A proline in a surface loop marks the site on this target, a Maf-like protein from commelinids. Leucines, a second proline and a phenylalanine form a nonpolar patch beside it, with glutamates and an arginine around the edges.

Target sequence: MAAAPIPASPQPFKLILGSSSVARKHILTEMGLEFEVRTADIDEKSIRRENPDELVTVLAEAKADAIMSRLNISDYQKEGDRPTLLITSDIVVVHEGIIREKPTTKEEARQFLKGYSGSHVSTVGSVVVTNLTTGKRLGSLDKAEVYFHDIPDEVIENLIDEGVVFRVAGGLLLEHPLTLPFVEAVVGSSDSVMGISKDLANKLIQEALSV

Starting design, a 74-residue minibinder: MKYVKRYFFNENGELFSYTKYYKIVYFKLLDEDISEEEIKKMSKEEMKEKLQEYQDYYSSKLPGITLKLELVEE

In silico complex, binder last:
């Protein structure tokens, strides 16, 4: 059941989502949150780590730092104003020990999707919440595993032809109608696979608001 | 609050997957270019017609699998 309650109005904090991800916007909307979006506009490819946990953590923090560098922080530290939180994240797919980011060619996307058929992947994500009012920053890893039935080659080609696979880590869009029937199981939260666990985001937001 | 229920059936007509989504989320999942304003302006009949188009399209792209989409009030 994905029915999120309408939040009590007014929300006792302001929220900035530091992501252009459609899935992450939808997840926060389903949580009933009010937020504005700011893109980090960083060169993610220039940030490399062999360890996926480190990679997604450094990327989520780099996104937060880049967004903050374009803000006047004193605007968020005024007495009487609601605290402002910035949430950033990153996610990669790990298949057979290899980190899979967004595919850039049809051939790469095909390789990824064929590799998932009859196999499994891990999604390794991070969620970082920065309280712009207090300077407090919290972070956590956000992991899941996805197991697949055999995926027919025709379905793989149809996914590639739609083009959405080029906008998601590993070419993996869990709830897409062409993907979802071939998902055998998810270990963890489907929200984690889609980009941010709702429970984790809520937990970190609450912790960021506390002293 | 309005939802879309999504069902997948196998070749034998047996249900094997079912989920319920907020309608705005699901329309944007299927068509990233559709705006929230566009979705909010759609009549119930327009939404049903669009969901029928999606289910027919994706059913035609899924060997041995049928997608069904149902608009649900509440």

All structures and outcomes here are predictions from a structural model, plausible but never checked by measurement. Each round edits the incumbent, the best design so far, and its edits carry forward only if the variant takes its place.

Round 1 makes Y22L and Y58L. The binder's Tyr22, on strand 2, rests against target Ala3 and Glu30. Its Tyr58, on helix 3, hydrogen-bonds to target Glu162 and covers His176, Leu178 and the loop proline, Pro177. Predicted affinity decreases, and the starting design stays. The variant has no reliable placement on the target, so its contacts cannot be read. Leucine has neither tyrosine's broad ring nor its hydroxyl, which may matter at position 58, though either edit could be responsible.

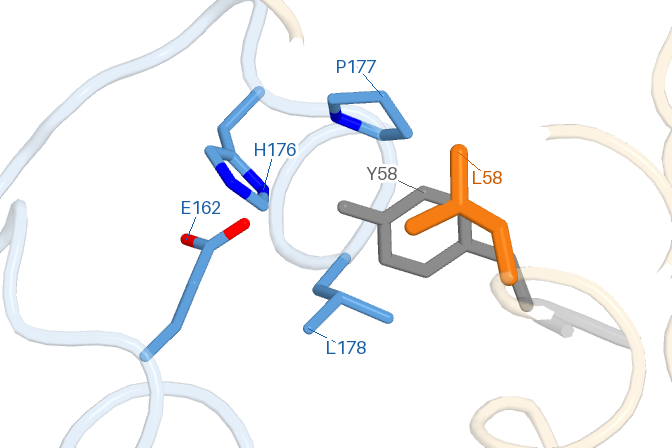
Y58L beside target Glu162, His176, Pro177 and Leu178, with the old side chain in gray, the new one in orange and target residues in blue. Only one of the repeated predictions is pictured each time, with dashes for its possible hydrogen bonds; a bond that most other predictions lack is treated as absent in the text.

Round 2 pairs L30M with L62I. On the binder's helix 1, Leu30 touches target Pro177, while Leu62, in the loop after helix 3, nestles among target Leu178, Pro181 and Phe182. The variant scores far below the incumbent, and its position on the target is uncertain. Both replacements are nonpolar, which suggests that shape matters here: methionine is longer and more flexible than leucine, and isoleucine branches closer to the backbone.

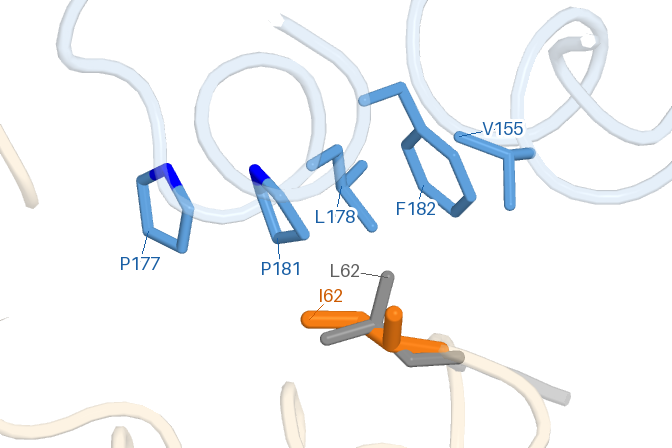
L62I with target Val155, Pro177, Leu178, Pro181 and Phe182.

Round 3 tries E49K and P63I. Binder Glu49, on helix 3, has no lasting contact with the target, and the binder's loop residue Pro63 leans on target Val155. The pair is computed to be strongly unfavorable, and no dependable complex emerges. Isoleucine may fit the loop poorly, or the charge reversal may disturb helix 3.

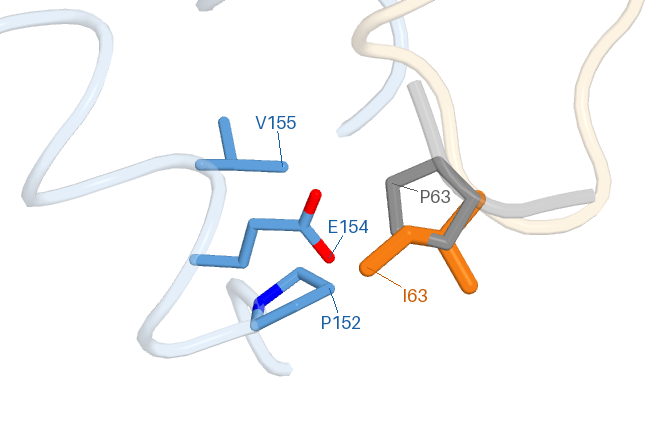
P63I, overlaid on the earlier design's pose, near target Pro152, Glu154 and Val155.

Round 4 brings in Y26H and I65M. The binder's Tyr26, on helix 1, only grazes target Pro177, and its loop residue Ile65 meets target Phe182. Predicted binding is essentially unchanged, and neither edit is kept. The binder shifts: its His26 makes no persistent contact, its Met65 reaches target Pro181 as well as Phe182, and its Tyr54 settles on target Pro177. Meanwhile binder Phe8 leaves target Leu180, and binder Tyr21 loses its hydrogen bond and packing with target Glu175. The gains and losses plausibly cancel.

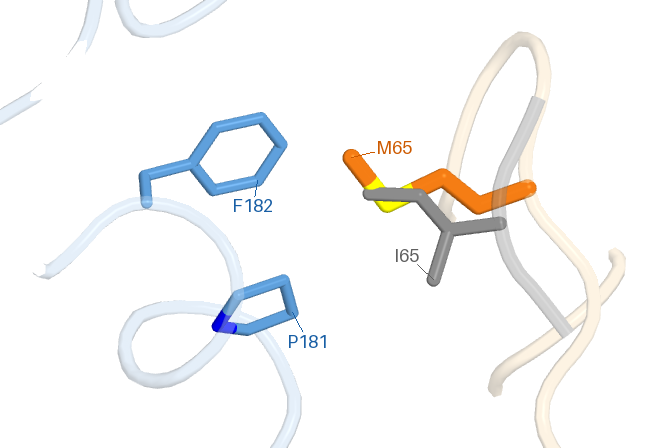
I65M next to target Pro181 and Phe182.

Round 5 combines F8V and L30V. From strand 1, binder Phe8 spans target Pro177, Leu180 and Pro181, sharing Pro177 with binder Leu30. These edits are expected to reduce affinity sharply. The model cannot place the variant with confidence. Valine is shorter than either original residue and probably leaves part of the nonpolar patch uncovered.

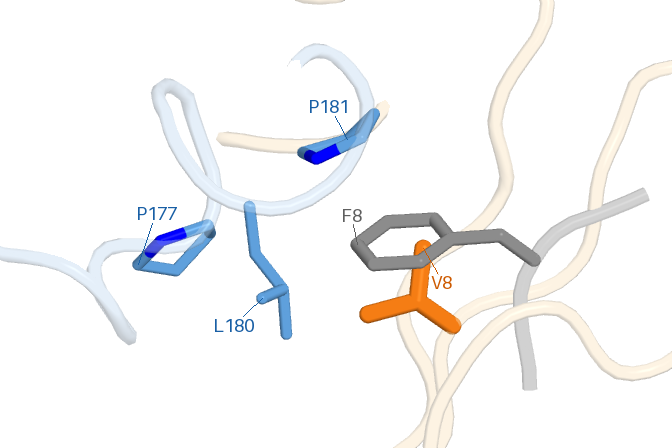
F8V facing target Pro177, Leu180 and Pro181.

Round 6 tests Y26E and K61G. Binder Tyr26 lies at the fringe of target Pro177, and binder Lys61, at the end of helix 3, lies against target Asn158. Predicted affinity decreases steeply, with no clear binding arrangement. Glutamate would bring a charge close to a nonpolar surface, while glycine removes a side chain and tends to loosen helices. Either could account for the loss.

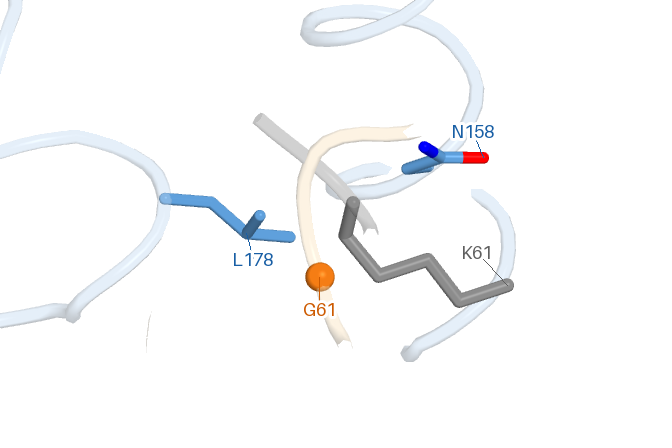
K61G near target Asn158 and Leu178.

Round 7 takes Y26E with K20P. The binder's Lys20, on strand 2, has no regular partner on the target, and its Tyr26 again just brushes target Pro177. This variant scores far below the incumbent and finds no settled orientation. A second loss with Y26E casts suspicion on the glutamate, especially as histidine was tolerated in round 4. However, proline lacks the backbone NH used in strand pairing and could do harm by itself.

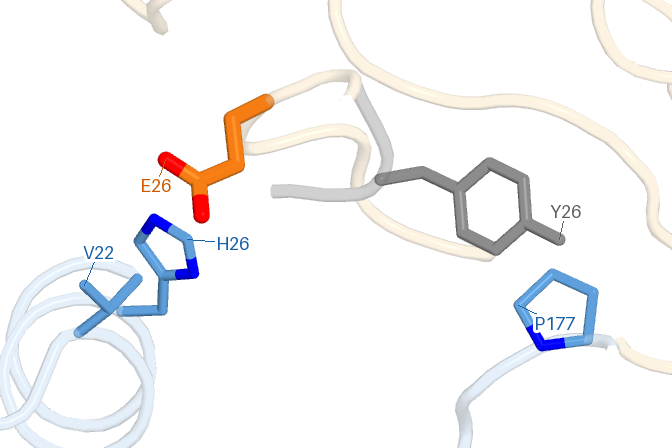
Y26E, superimposed on the earlier design's pose, with target Val22, His26 and Pro177.

Round 8 makes Y58R and I65L, replacing the binder tyrosine that bridges target Glu162 and the Pro177 loop, and the isoleucine on target Phe182. Predicted binding is greatly reduced. The complex is too uncertain to inspect. Arginine could in principle pair with Glu162, but its flexible, charged chain is probably a poor substitute for a ring lying over proline and leucine. The share due to I65L is unknown.

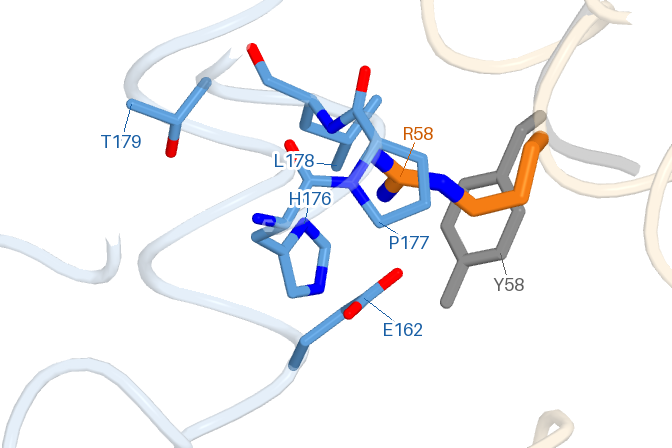
Y58R, laid over the earlier design's pose, among target Glu162, His176, Pro177, Leu178 and Thr179.

Round 9 joins L30V to Y58F. Both original binder residues touch target Pro177, and the tyrosine also hydrogen-bonds to target Glu162. The combination is computed to be highly unfavorable, with no trustworthy placement. Phenylalanine keeps the ring and drops only the hydroxyl, so the hydrogen bond may be important. Yet L30V also features in the round 5 loss and might be enough alone.

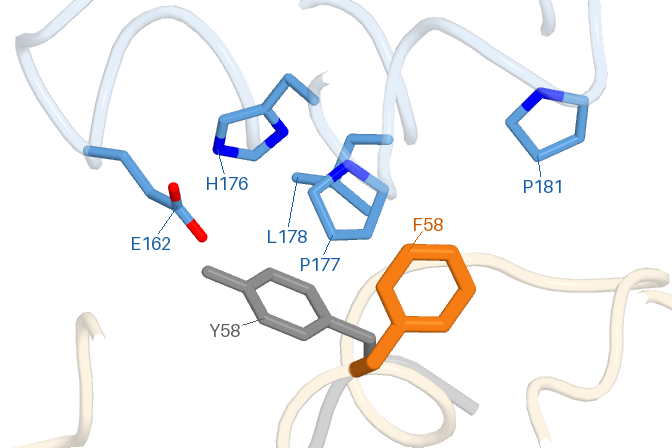
Y58F, set on the earlier design's pose, with target Glu162, His176, Pro177, Leu178 and Pro181.

Round 10 introduces V25Y and E32P. Binder Val25, on helix 1, contacts target His26 and Glu30. In the following loop, binder Glu32 touches target Val22 and forms a salt bridge with target Arg167. Predicted affinity increases, and the variant becomes the incumbent. Its Tyr25 lies against target Val22 and His26 and hydrogen-bonds to Glu175, while its Pro32 sits on target Val164 and Arg167.

Nearby, binder Tyr22 gains target His26, binder Lys28 moves from that histidine to target Val22, and binder Leu29 reaches target Leu173. The tyrosine's longer reach and the new nonpolar packing seem to outweigh the lost salt bridge, although the credit cannot be divided between the edits.

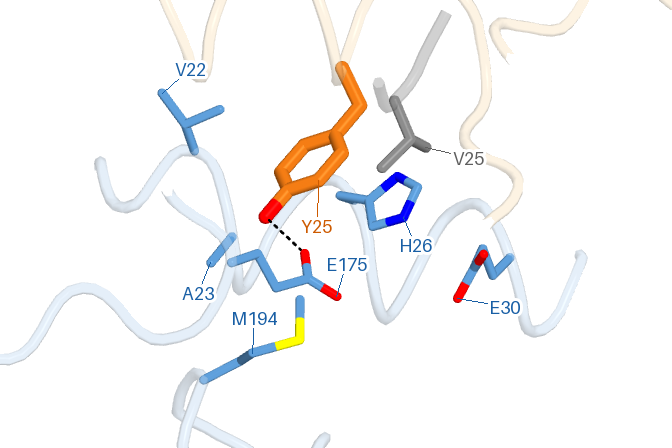
V25Y amid target Val22, Ala23, His26, Glu30, Glu175 and Met194.

Round 11 applies Y22P and P63K. In the incumbent, binder Tyr22 touches target His26 and Glu30, and binder Pro63 touches target Pro152, Glu154 and Val155. The pair is expected to enhance affinity, and both edits carry forward. The new Pro22 retains contact with target His26, and the new Lys63 forms a salt bridge with target Glu154. That charge pairing, unavailable to isoleucine in round 3, may help, as may a stiffer backbone where strand 2 gives way to helix 1. Tyr22 appears dispensable, which points tentatively to Y58L for the round 1 loss.

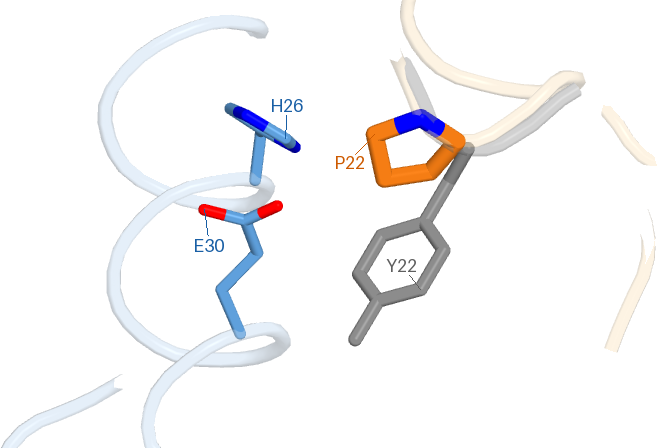
Y22P alongside target His26 and Glu30.

Round 12 makes K2I on the binder's strand 1 and E36D on its helix 2. Neither original residue is in sustained contact with the target. The variant scores above the incumbent and replaces it. The new side chains make no lasting contact either, so the interface does not explain the gain.

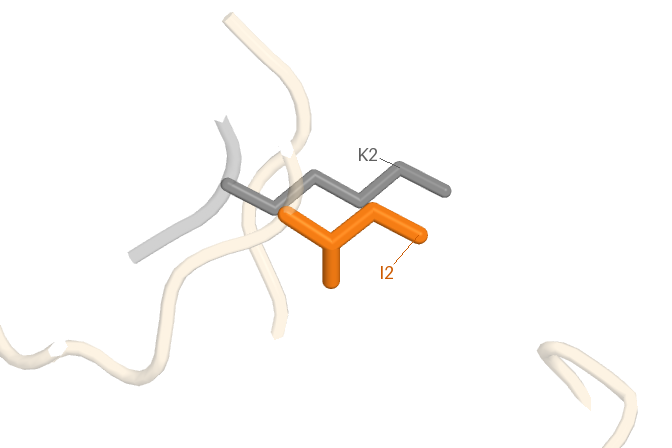
K2I, with no target residue near enough to be drawn.

Round 13 couples F8V with D33S. Binder Phe8 still covers target Pro177, Leu180 and Pro181, and the binder's loop residue Asp33 now has a salt bridge to target Arg167. Predicted binding is much reduced, and the model offers no firm arrangement for the complex. Both variants containing F8V fare badly, consistent with a need for the large ring, but serine also gives up the charge that pairs with the arginine.

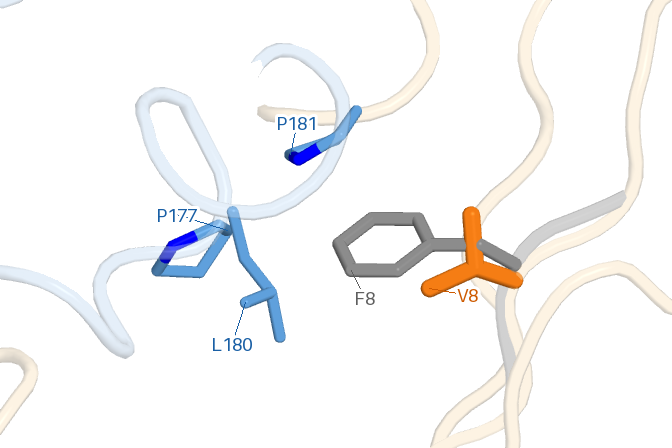
F8V opposite target Pro177, Leu180 and Pro181.

Round 14 tries F16Y and Y58W. The binder's Phe16, on strand 2, rests on target Pro181, and its Tyr58 links target Glu162 to the Pro177 loop. Predicted affinity decreases markedly. Binder Tyr16 still touches target Pro181, and binder Trp58 keeps the old packing partners but lacks the hydrogen bond to target Glu162. Binder Lys61 gains a backbone hydrogen bond with target Asn158 and contact with Leu178, while binder Pro32 and Asp33 lose their hold around target Val164 and Arg167. The bulkier rings may reseat the binder, with the missing hydrogen bond and loop contacts as the likely cost.

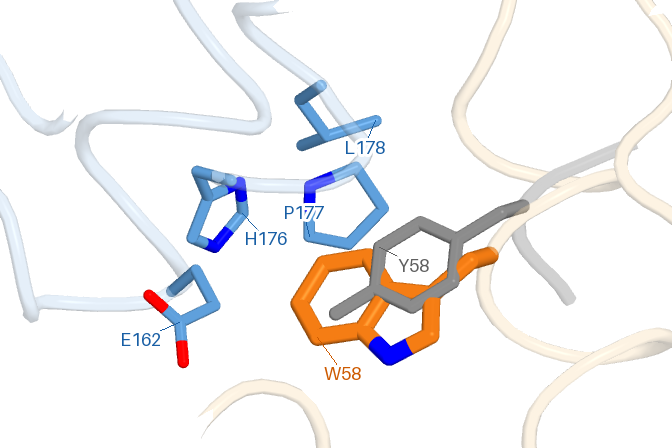
Y58W against target Glu162, His176, Pro177 and Leu178.

Round 15 pairs R6K with L62H. Binder Arg6, on strand 1, only skims target Leu180, whereas binder Leu62 sits among target Leu178, Pro181 and Phe182. The edits are computed to be very unfavorable and leave the binding geometry unresolved. A polar histidine in that nonpolar nook is the likelier cause, in keeping with round 2, though neither round changes position 62 alone.

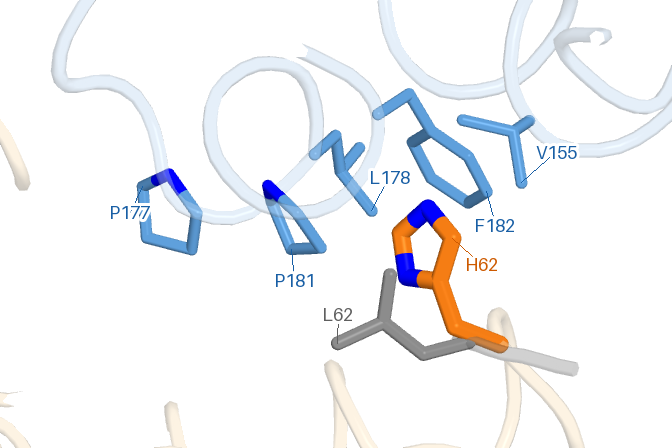
L62H, overlaid on the earlier design's pose, with target Val155, Pro177, Leu178, Pro181 and Phe182.

Round 16 makes K28L and D36E, the latter restoring the starting residue. Binder Lys28, on helix 1, lies against target Val22, and binder Asp36 has no stable target contact. Predicted binding is improved, and this variant takes over as the incumbent. Its Leu28 stays on target Val22, and its Glu36 makes glancing contact with target Lys25. Leucine favors helices and suits a valine neighbor, so it may be the main contributor, though a weak attraction between glutamate and lysine could also help.

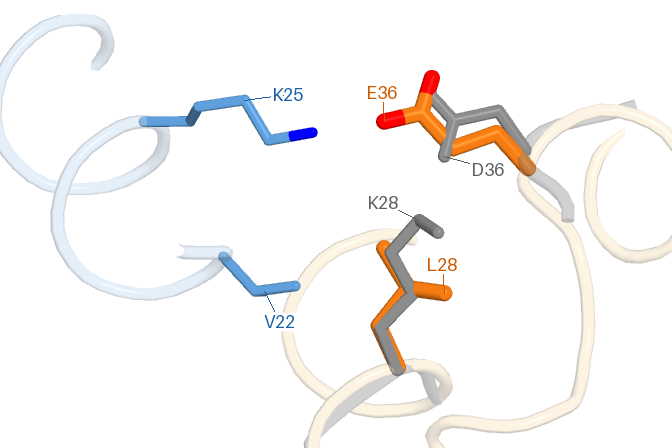
K28L and D36E with target Val22 and Lys25.

Round 17 combines Y21L and Y25V. The binder's Tyr21, on strand 2, and its Tyr25 both hydrogen-bond to target Glu175, and the latter also covers target Val22 and His26. The variant scores far below the incumbent. Binder Leu21 still touches target Glu175 and binder Val25 keeps target His26, but neither side chain can hydrogen-bond. Binder Arg6 picks up a salt bridge to Glu175 and a hydrogen bond to its backbone. Elsewhere, binder Phe8, Leu29 and Pro32 lose target Pro177, Leu173 and Val164, respectively. The arginine apparently cannot make up for the lost tyrosines and looser packing.

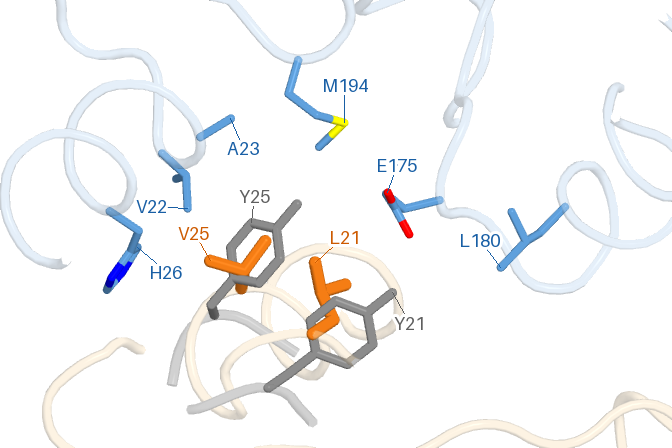
Y25V and Y21L with target Val22, Ala23, His26, Glu175, Leu180 and Met194.

The best design overall is the one from round 16, which scores far above the start. It carries K2I, Y22P, V25Y, K28L, E32P and P63K, and its interface is predicted with confidence.

Final sequence: MIYVKRYFFNENGELFSYTKYPKIYYFLLLDPDISEEEIKKMSKEEMKEKLQEYQDYYSSKLKGITLKLELVEE

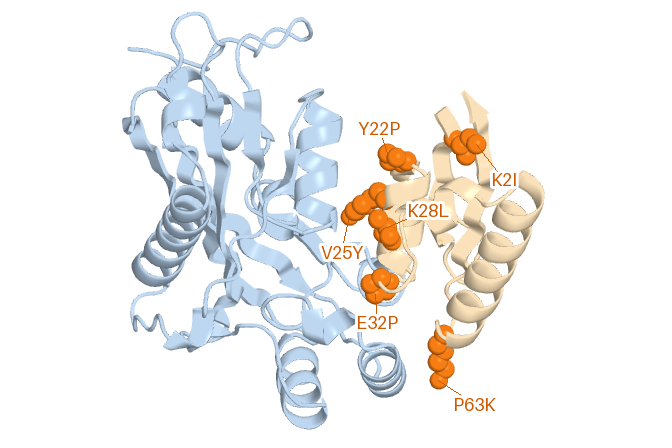
The whole final complex, with the target in pale blue, the binder in pale orange and the side chains that differ from the start as orange spheres.

For this target, the predictions favor close nonpolar coverage of Pro177, Leu178, Leu180, Pro181 and Phe182. The binder supplies it with phenylalanines at 8 and 16, leucines at 30 and 62, and isoleucine at 65, where methionine also seems tolerated. At the acidic rim they favor tyrosines, which can pack and donate a hydrogen bond at once: binder Tyr58 for target Glu162, and binder Tyr21 and Tyr25 for target Glu175.

Further out, the favored design sets nonpolar Pro22, Leu28, Leu29 and Pro32 against target His26, Val22, Leu173 and Val164, respectively. Its Asp33 pairs with target Arg167, and its Lys61 rests on target Asn158. The role of binder Lys63 is less certain, since its salt bridge is not among the final contacts.

Because the edits come in pairs, each warning is an inference. The predictions argue against shrinking binder Phe8 or Leu30, reshaping Leu62 or making it polar, placing an acid at binder position 26, and exchanging the hydrogen-bonding tyrosines for other residues, even aromatic ones at position 58.